# Mutating a minibinder against a CFA20 domain-containing protein

The target, from Phaeomonas parva: MESVPDREYSIDCVLPPNEEDTDLENLHCVSAARAACKELPGDNEAEVVEDEELGKEVIELMGLEAELVLPTSSILPMLVLHVKSTSHFFWICIDFVDNTKKYRTFTISNKQSIVSVDETEAKLPLIIDEGWQRLCFNVEELTAKAFGSKYLTTYQVRVRGSVCVSKAFFQGHDYSDAELPSHLRVLG

The starting binder: QSITIYNYKDGKYTEYEQPGLENTPEFIREWVENFLRNQGLLEDYSEEDIQKMVEEKLEEAEKLKKKQ

Predicted structure:
């Protein structure tokens, strides 16, 4: 059994769910996404593809209803995603619970043009450019601002639409990409 | 602060922060221009067209604010 070499980082892995799971084809979230896409009408697909820029396999979602569902259980305040826009619409949904025992969602999308907040959902616009990007969402701060409540736990992250995803994790501090171990960096 | 994006373009990092939960005219305009650019349509819209789109979104945002 190998020891955990990096106790100085506060990280909860989401995609892959374990750092050792480098083979994306064998992840439950991928097989579930493929199966769900096959049951939908229209051209929705979830596939594992080789990304030339990263030199590794990534998950590509294609279609408006293609969805990757990432169950998790993290109390850490910041969600990090590595995504590449395919110039089509996609949505990132962060499903969490707060101190008022409410189940709430942040929905962040490049199709959303203005901020819209109701009792249980906040919809946020996203400006995204070409290339691989590291998105960092401070869920703790967003929860306080949108709902006036205290963030407790994210239980699910969903990605829907047309986009490439290579990595997802929660972090306890605002680490820069360069501070992190190479397997958590966008380009290594 | 709430949303930070690091873009890797041409081997360079570009850090970009998005406003938290405010619908500012400046952010809405940036969003509209980015949306049109990503669709290959930015050159098809005049300054007046873009300003009109921004104003329509600001009006929508004000309506939502009054509901809340």
């Amino acid at each position: 059994m190998e020891s955990v070499p990096d106790r100085e980082y506060s990280i909860d892995c989401v995609l892959p769910p374990n750092e050792e799971d480098t083979d994306l084809e064998n992840l439950h979230c991928v097989s579930a996404a493929r199966a769900a896409c096959k049951e939908l009408p229209g051209d929705n697909e979830a596939e594992v593809v080789e990304d030339e820029e990263l030199g590794k396999e990534v998950i590509e979602l294609m279609g408006l209803e293609a969805e990757l569902v990432l169950p998790t259980s993290s109390i850490l305040p910041m969600l990090v995603l590595h995504v590449k826009s395919t110039s089509h619409f996609f949505w990132i949904c962060i499903d969490f619970v707060d101190n008022t025992k409410k189940y709430r969602t942040f929905t962040i999308s490049n199709k959303q043009s203005i901020v819209s907040v109701d009792e249980t959902e906040a919809k946020l616009p996203l400006i995204i450019d070409e290339g691989w990007q590291r998105l960092c969402f401070n869920v703790e701060e967003l929860t306080a601002k949108a709902f006036g409540s205290k963030y407790l736990t994210t239980y699910q992250v969903r990605v829907r639409g047309s986009v490439c995803v290579s990595k997802a994790f929660f972090q306890g501090h605002d680490y820069s990409d360069a501070e992190l171990p190479s397997h958590l960096r966008v380009l290594g | 602060q709430s949303i930070t994006i690091y873009n890797y373009k041409d081997g360079k990092y570009t850090e970009y922060e998005q406003p938290g939960l405010e619908n500012t005219p400046e952010f809405i305009r940036e969003w509209v221009e980015n949306f049109l650019r990503n669709q290959g349509l930015l050159e098809d819209y005049s300054e007046e067209d873009i300003q009109k789109m921004v104003e329509e979104k600001l009006e929508e945002a004000e309506k939502l604010k009054k509901k809340q």

The binder's first strand pairs with the target's strand around Trp132 to Cys136, while its helices and a loop cover the target's Lys111 to Val117 and Leu124 to Asp129. The binder ends at residue 68, so higher numbers always belong to the target.

All structures and outcomes here are computed, not measured. Each trial mutates the reference, the best design so far.

## Ile5Thr

Ile5, in the first strand, touches the target's Gln133 and Leu135. For predicted binding, is Ile5Thr an upgrade or a downgrade?

An upgrade, and it becomes the reference. Thr5 keeps only Leu135, while binder Pro19 gains contact with Pro125. A smaller side chain may let its neighbors settle closer.

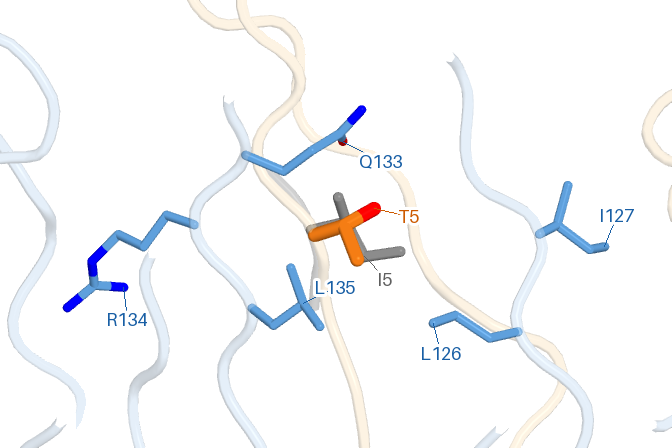
Ile5Thr near Gln133 and Leu135, with the old side chain gray, the new one orange and target residues blue. These views use one predicted model apiece and draw its polar contacts as dashes; only those that persist from model to model count as bonds in the text.

## Ile28Leu/Lys57Arg/Glu60His

Helix residues Ile28 and Glu60 rest against Ile114, and Lys57 hydrogen-bonds to Ser113. Should this variant bind worse than the reference?

Yes, far worse in the prediction. Leu28 and Arg57 reach both target residues, but His60 only grazes Ile114, and Pro19 loses its contacts. No single mutation can be blamed.

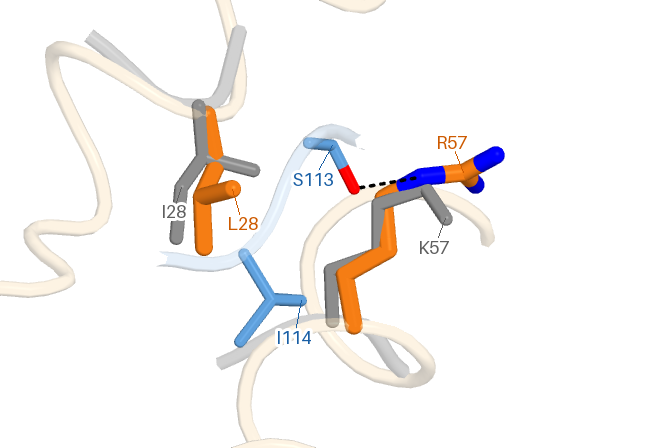
Lys57Arg and Ile28Leu beside Ser113 and Ile114.

## Leu21Tyr

Loop residue Leu21 nestles among Leu124, Leu142, Lys145 and Ala146. Would Leu21Tyr be a step backward?

Yes, predicted binding worsens. Tyr21 keeps the leucines but loses Lys145 and Ala146, suggesting that a rigid ring fits this patch poorly.

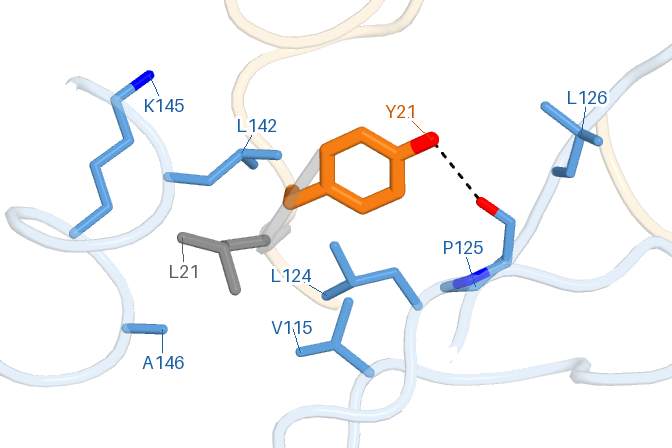
Leu21Tyr among Leu124, Leu142, Lys145 and Ala146.

## Asn23His/Asn38Met/Lys57Asp

Loop residue Asn23 and helix residue Asn38 hydrogen-bond to the backbones of Val115 and Ile128, and Lys57 bonds to Ser113. Is this variant an upgrade or a downgrade?

A large predicted downgrade. Asp57 still bonds to Ser113 and Met38 reaches Phe89, but the bonds to Val115 and Ile128 disappear, a plausible cost of replacing the amides.

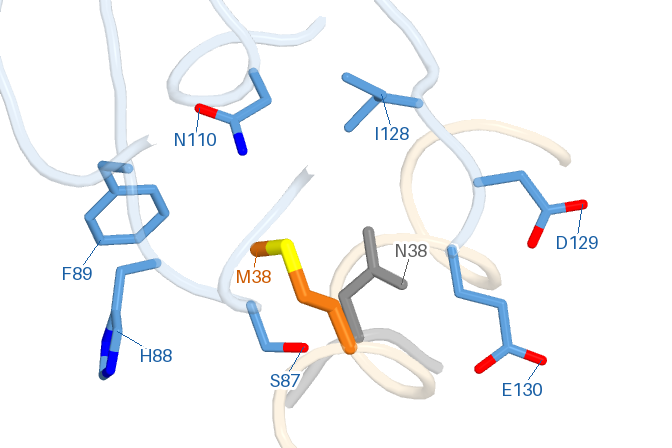
Asn38Met near Ser87, Phe89 and Ile128.

## Tyr6Val

Tyr6 pairs with Arg134 through the backbone and also lies against it. Should Tyr6Val weaken binding?

No, it is predicted to bind about the same, and the reference stays. Val6 keeps the backbone pairing, so the ring appears dispensable.

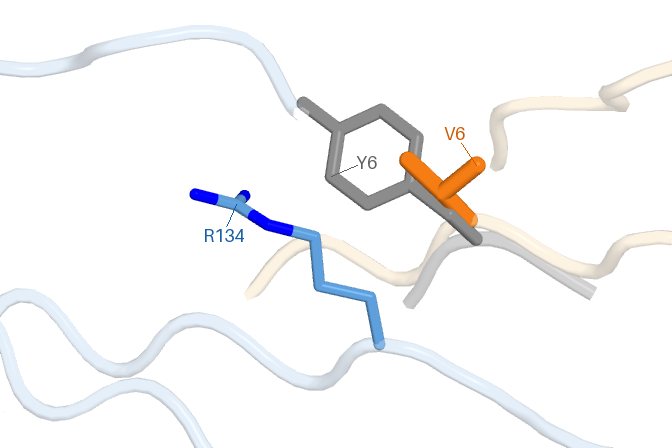
Tyr6Val beside Arg134.

## Thr4Ile/Tyr6Glu/Asn34Ser

Thr4 and Tyr6 pair with Cys136 and Arg134. In the first helix, Asn34 touches Ile127 and hydrogen-bonds to Ile128 and Asp129. Would these mutations be a step backward?

No, a predicted step forward, and all three are carried on. The strand pairing holds, Ser34 keeps the hydrogen bonds, and Glu6 adds a salt bridge to Arg134. That charge match may explain the gain, though it is not tested alone.

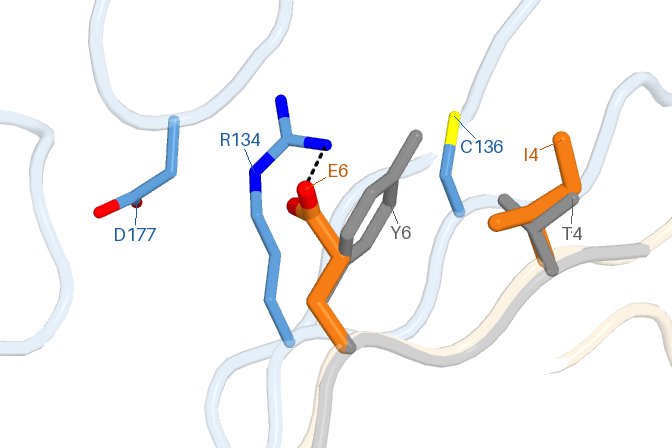
Tyr6Glu and Thr4Ile with Arg134, Cys136 and Asp177.

## Pro19Glu

Loop residue Pro19 sits on Pro125 and Ile127. Is Pro19Glu an upgrade or a downgrade?

A predicted downgrade. Glu19 finds no lasting partner, and binder Gln18 loses its packing too. Proline probably both shapes the loop and suits this nonpolar surface.

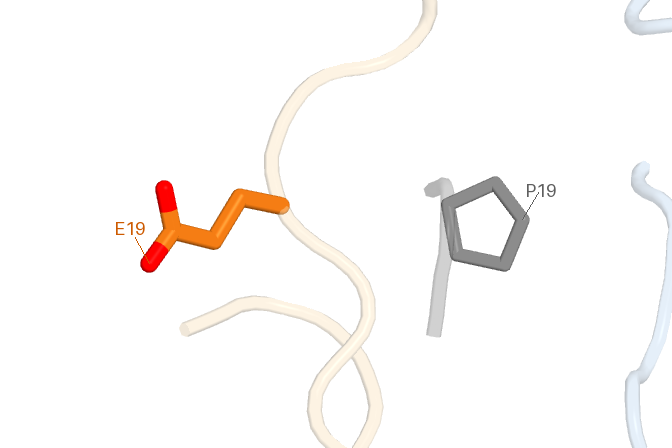
Pro19Glu, with the old binder laid onto the new pose and no target residue close enough to draw.

## Leu21Met

Leu21 still lies between the target's leucines, Lys145 and Ala146. Should Leu21Met bind worse?

No, about the same in the model, so leucine stays. Met21 trades the leucines for Val115 and, unlike tyrosine, keeps Lys145 and Ala146. A flexible nonpolar chain seems acceptable here.

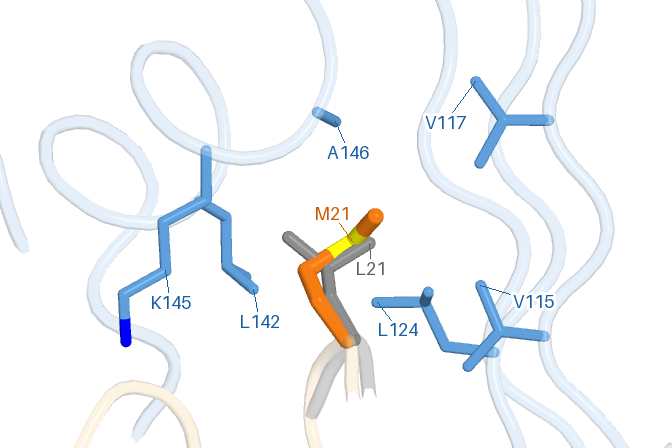
Leu21Met near Val115, Leu124, Lys145 and Ala146.

## Tyr8Lys/Lys57Gln/Ala61Asn

Tyr8 pairs with Trp132 and touches Leu187. In the second helix, Lys57 bonds to Ser113 and Ala61 meets Ile114. Would this set be a step backward?

Yes, predicted binding falls sharply. Gln57 and Asn61 both bond to Ser113, but Lys8 loses the Trp132 pairing. Fraying at the end of the strand may contribute.

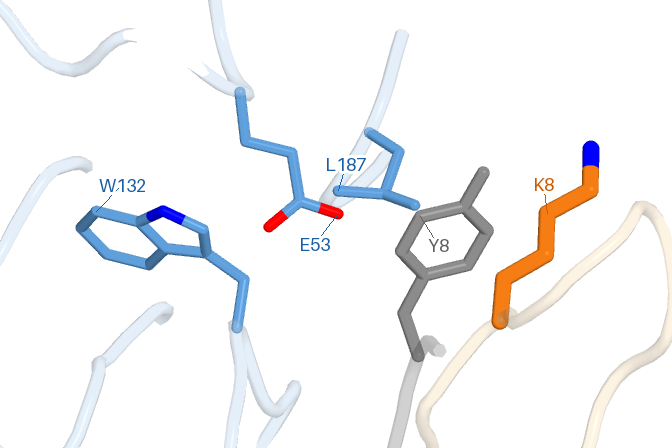
Tyr8Lys near Trp132 and Leu187.

## Gln1Gly/Ile4Lys/Gln18Tyr

Terminal Gln1 brushes Glu141, and Ile4 pairs with Cys136. Loop residue Gln18 lies against Leu126 and Ile127, bonding to the latter's backbone. Upgrade or downgrade?

A large downgrade, as modelled. Gly1 changes little and Lys4 gains a salt bridge to Asp174, but Tyr18 keeps only the hydrogen bond and Pro19 comes away. The disturbed loop may outweigh the new charge pair.

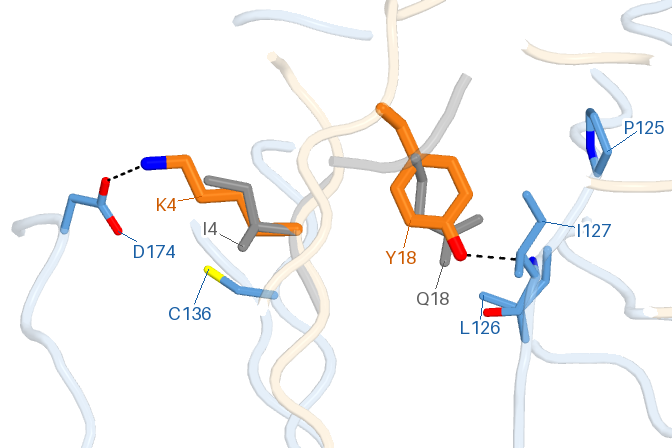
Gln18Tyr and Ile4Lys with Leu126, Ile127, Cys136 and Asp174.

## Ile4Lys/Pro19Glu/Phe27Val

Ile4 pairs with Cys136, Pro19 covers Pro125 and Ile127, and helix residue Phe27 skims Ile127. Should this variant bind worse?

Yes, it is expected to bind far worse. Lys4 again reaches Asp174 and Val27 remains marginal, while Glu19 gives up proline's contacts. Pro19Glu is unfavorable alone, so it probably contributes.

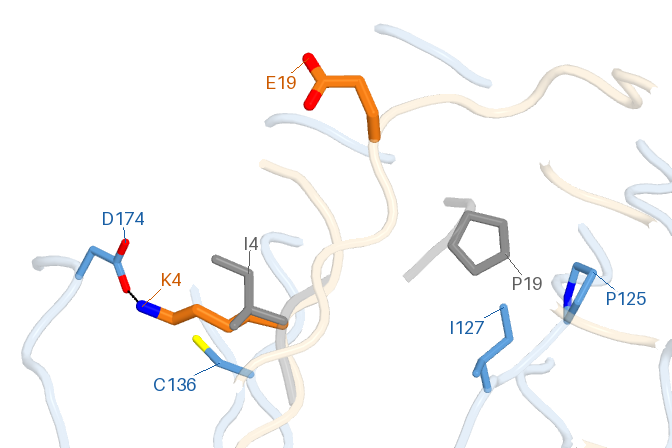
Ile4Lys and Pro19Glu with Pro125, Ile127, Cys136 and Asp174.

## Trp31Val/Asn38Tyr/Glu60Arg

In the first helix, Trp31 spans Asn110 to Ser113 and Ile127, bonding to the backbones of Asn110 and Gln112. Asn38 bonds to Ile128, and Glu60 touches Ile114. Would this be a step backward?

Yes, a long one in the prediction. Tyr38 spreads over Ser87, His88 and Asn110, and Arg60 bonds to Ser113, but Val31 loses tryptophan's hydrogen bonds and much of its reach. That loss is a likely cause.

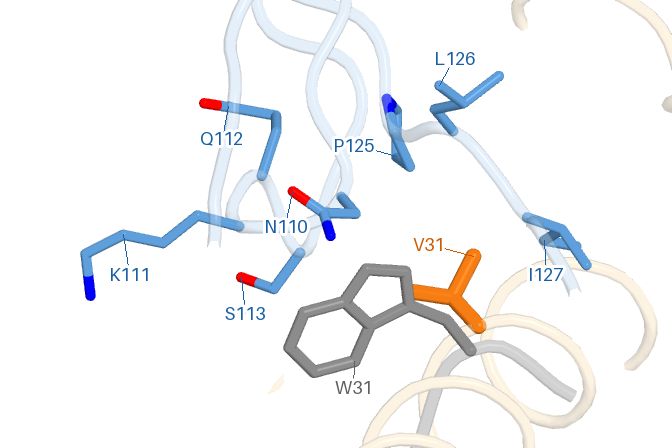
Trp31Val beside Asn110 to Ser113, Pro125 and Ile127.

## Ser2Val/Gln18Tyr/Gln39Phe

Ser2, just before the first strand, pairs with Asn138. Gln18 holds Leu126 and Ile127, and helix residue Gln39 grazes Phe89. Is the variant an upgrade or a downgrade?

A large predicted downgrade. Phe39 gains packing from Ser87 to Phe89, but Val2 loses the backbone pairing and Tyr18 shifts to Leu124 and Leu142. Either lost anchor could matter.

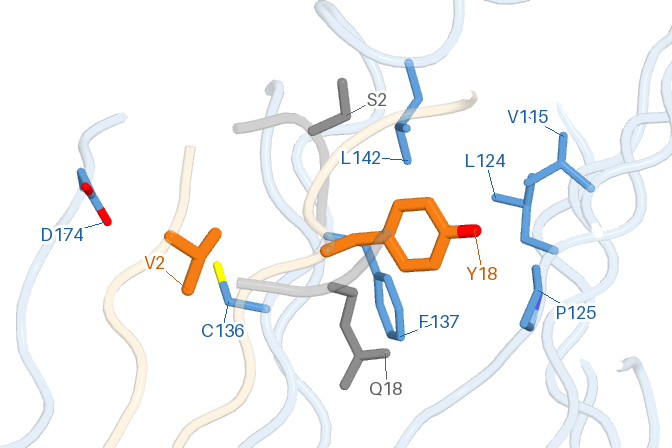
Ser2Val and Gln18Tyr near Leu124, Phe137 and Leu142, with the old binder laid onto the new pose.

## Thr5Tyr

Thr5 touches Leu135 from the first strand. Should Thr5Tyr bind worse than the reference?

Yes, far worse by prediction. Tyr5 adds Gln133, but binder Ile3 loses Leu142 and Pro19 loses Pro125. Given that threonine also beats isoleucine, bulk here probably props the surfaces apart.

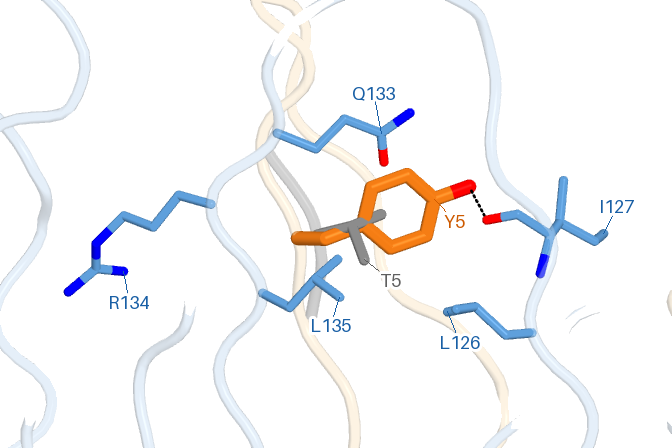
Thr5Tyr beside Gln133 and Leu135.

## Ile4Lys/Asn7Ser/Gln18Tyr

Strand residues Ile4 and Asn7 meet Cys136 and Gln133, while Gln18 holds Leu126 and Ile127. Would this combination be a step backward?

Yes, modelled binding worsens greatly. Ser7 keeps Gln133 and Lys4 bridges to Asp174, but Tyr18 loses Leu126 and Pro19 detaches. The loop again looks vulnerable, though neither Lys4 nor Tyr18 is tested alone.

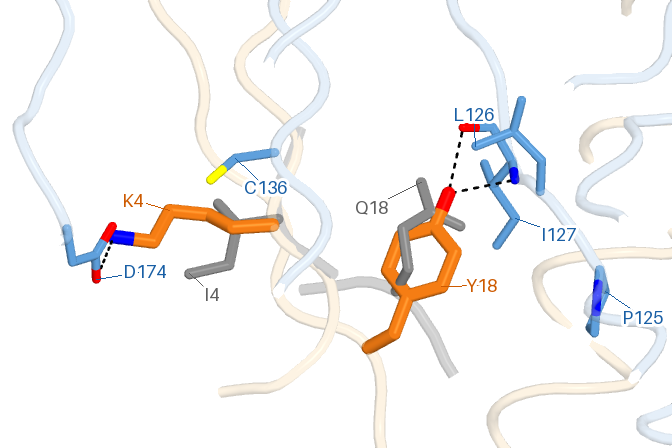
Gln18Tyr and Ile4Lys near Leu126, Ile127 and Asp174.

## Tyr8Leu/Gln18Glu/Leu64Tyr

Tyr8 pairs with Trp132, Gln18 bonds to Ile127, and Leu64 in the second helix touches Ile114. Upgrade or downgrade?

A steep predicted downgrade. Tyr64 adds Ser116, but Leu8 loses the strand pairing and Glu18 has no stable contact. Glutamate lacks the amide hydrogen donor, which may explain its lost bond.

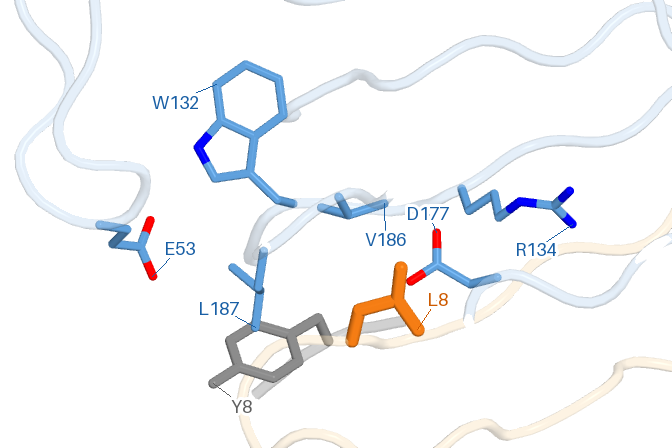
Tyr8Leu near Trp132, Val186 and Leu187.

## Thr5Tyr/Tyr16Val/Leu21Tyr

Thr5 touches Leu135, Tyr16 in the second strand touches Ile127, and Leu21 reaches from Leu124 to Ala146. Should this variant bind worse?

Yes, much worse in the model. Tyr5 bonds to Ile127's backbone, but Val16 lets go of the target and Tyr21 loses Leu142, Lys145 and Ala146. Both new tyrosines are unfavorable alone, so they probably share responsibility.

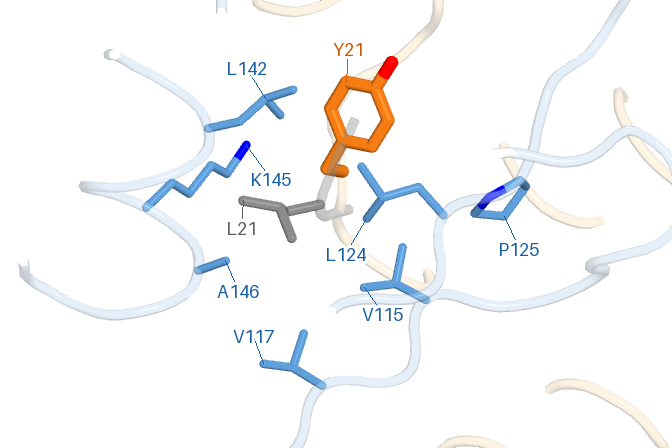
Leu21Tyr near Val115, Leu124 and Leu142.

## What this target wants

The best design carries Thr4Ile/Ile5Thr/Tyr6Glu/Asn34Ser and is predicted to bind better than the start, with a confidently modelled interface.

Its sequence: QSIITENYKDGKYTEYEQPGLENTPEFIREWVESFLRNQGLLEDYSEEDIQKMVEEKLEEAEKLKKKQ

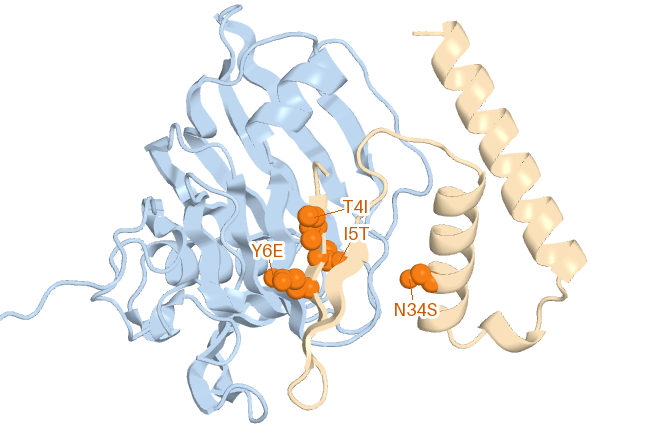
The final complex, target pale blue and binder pale orange, with side chains that differ from the start as orange spheres.

The predictions favor unbroken backbone pairing from binder Ser2 to Tyr8, with small threonine at position 5 against the target's Leu135. Position 6 tolerates losing its ring, and glutamate there complements Arg134. In the binder's loop, they favor proline at 19 over Pro125 and Ile127, and leucine or methionine at 21.

On weaker evidence from combined mutations, they favor keeping Trp31 across the target's Asn110 to Ser113, and the amides of Gln18, Asn23 and Asn38 bonded to its backbone. They disfavor tyrosine at 5 or 21, glutamate at 19, and new contacts bought at the expense of these anchors.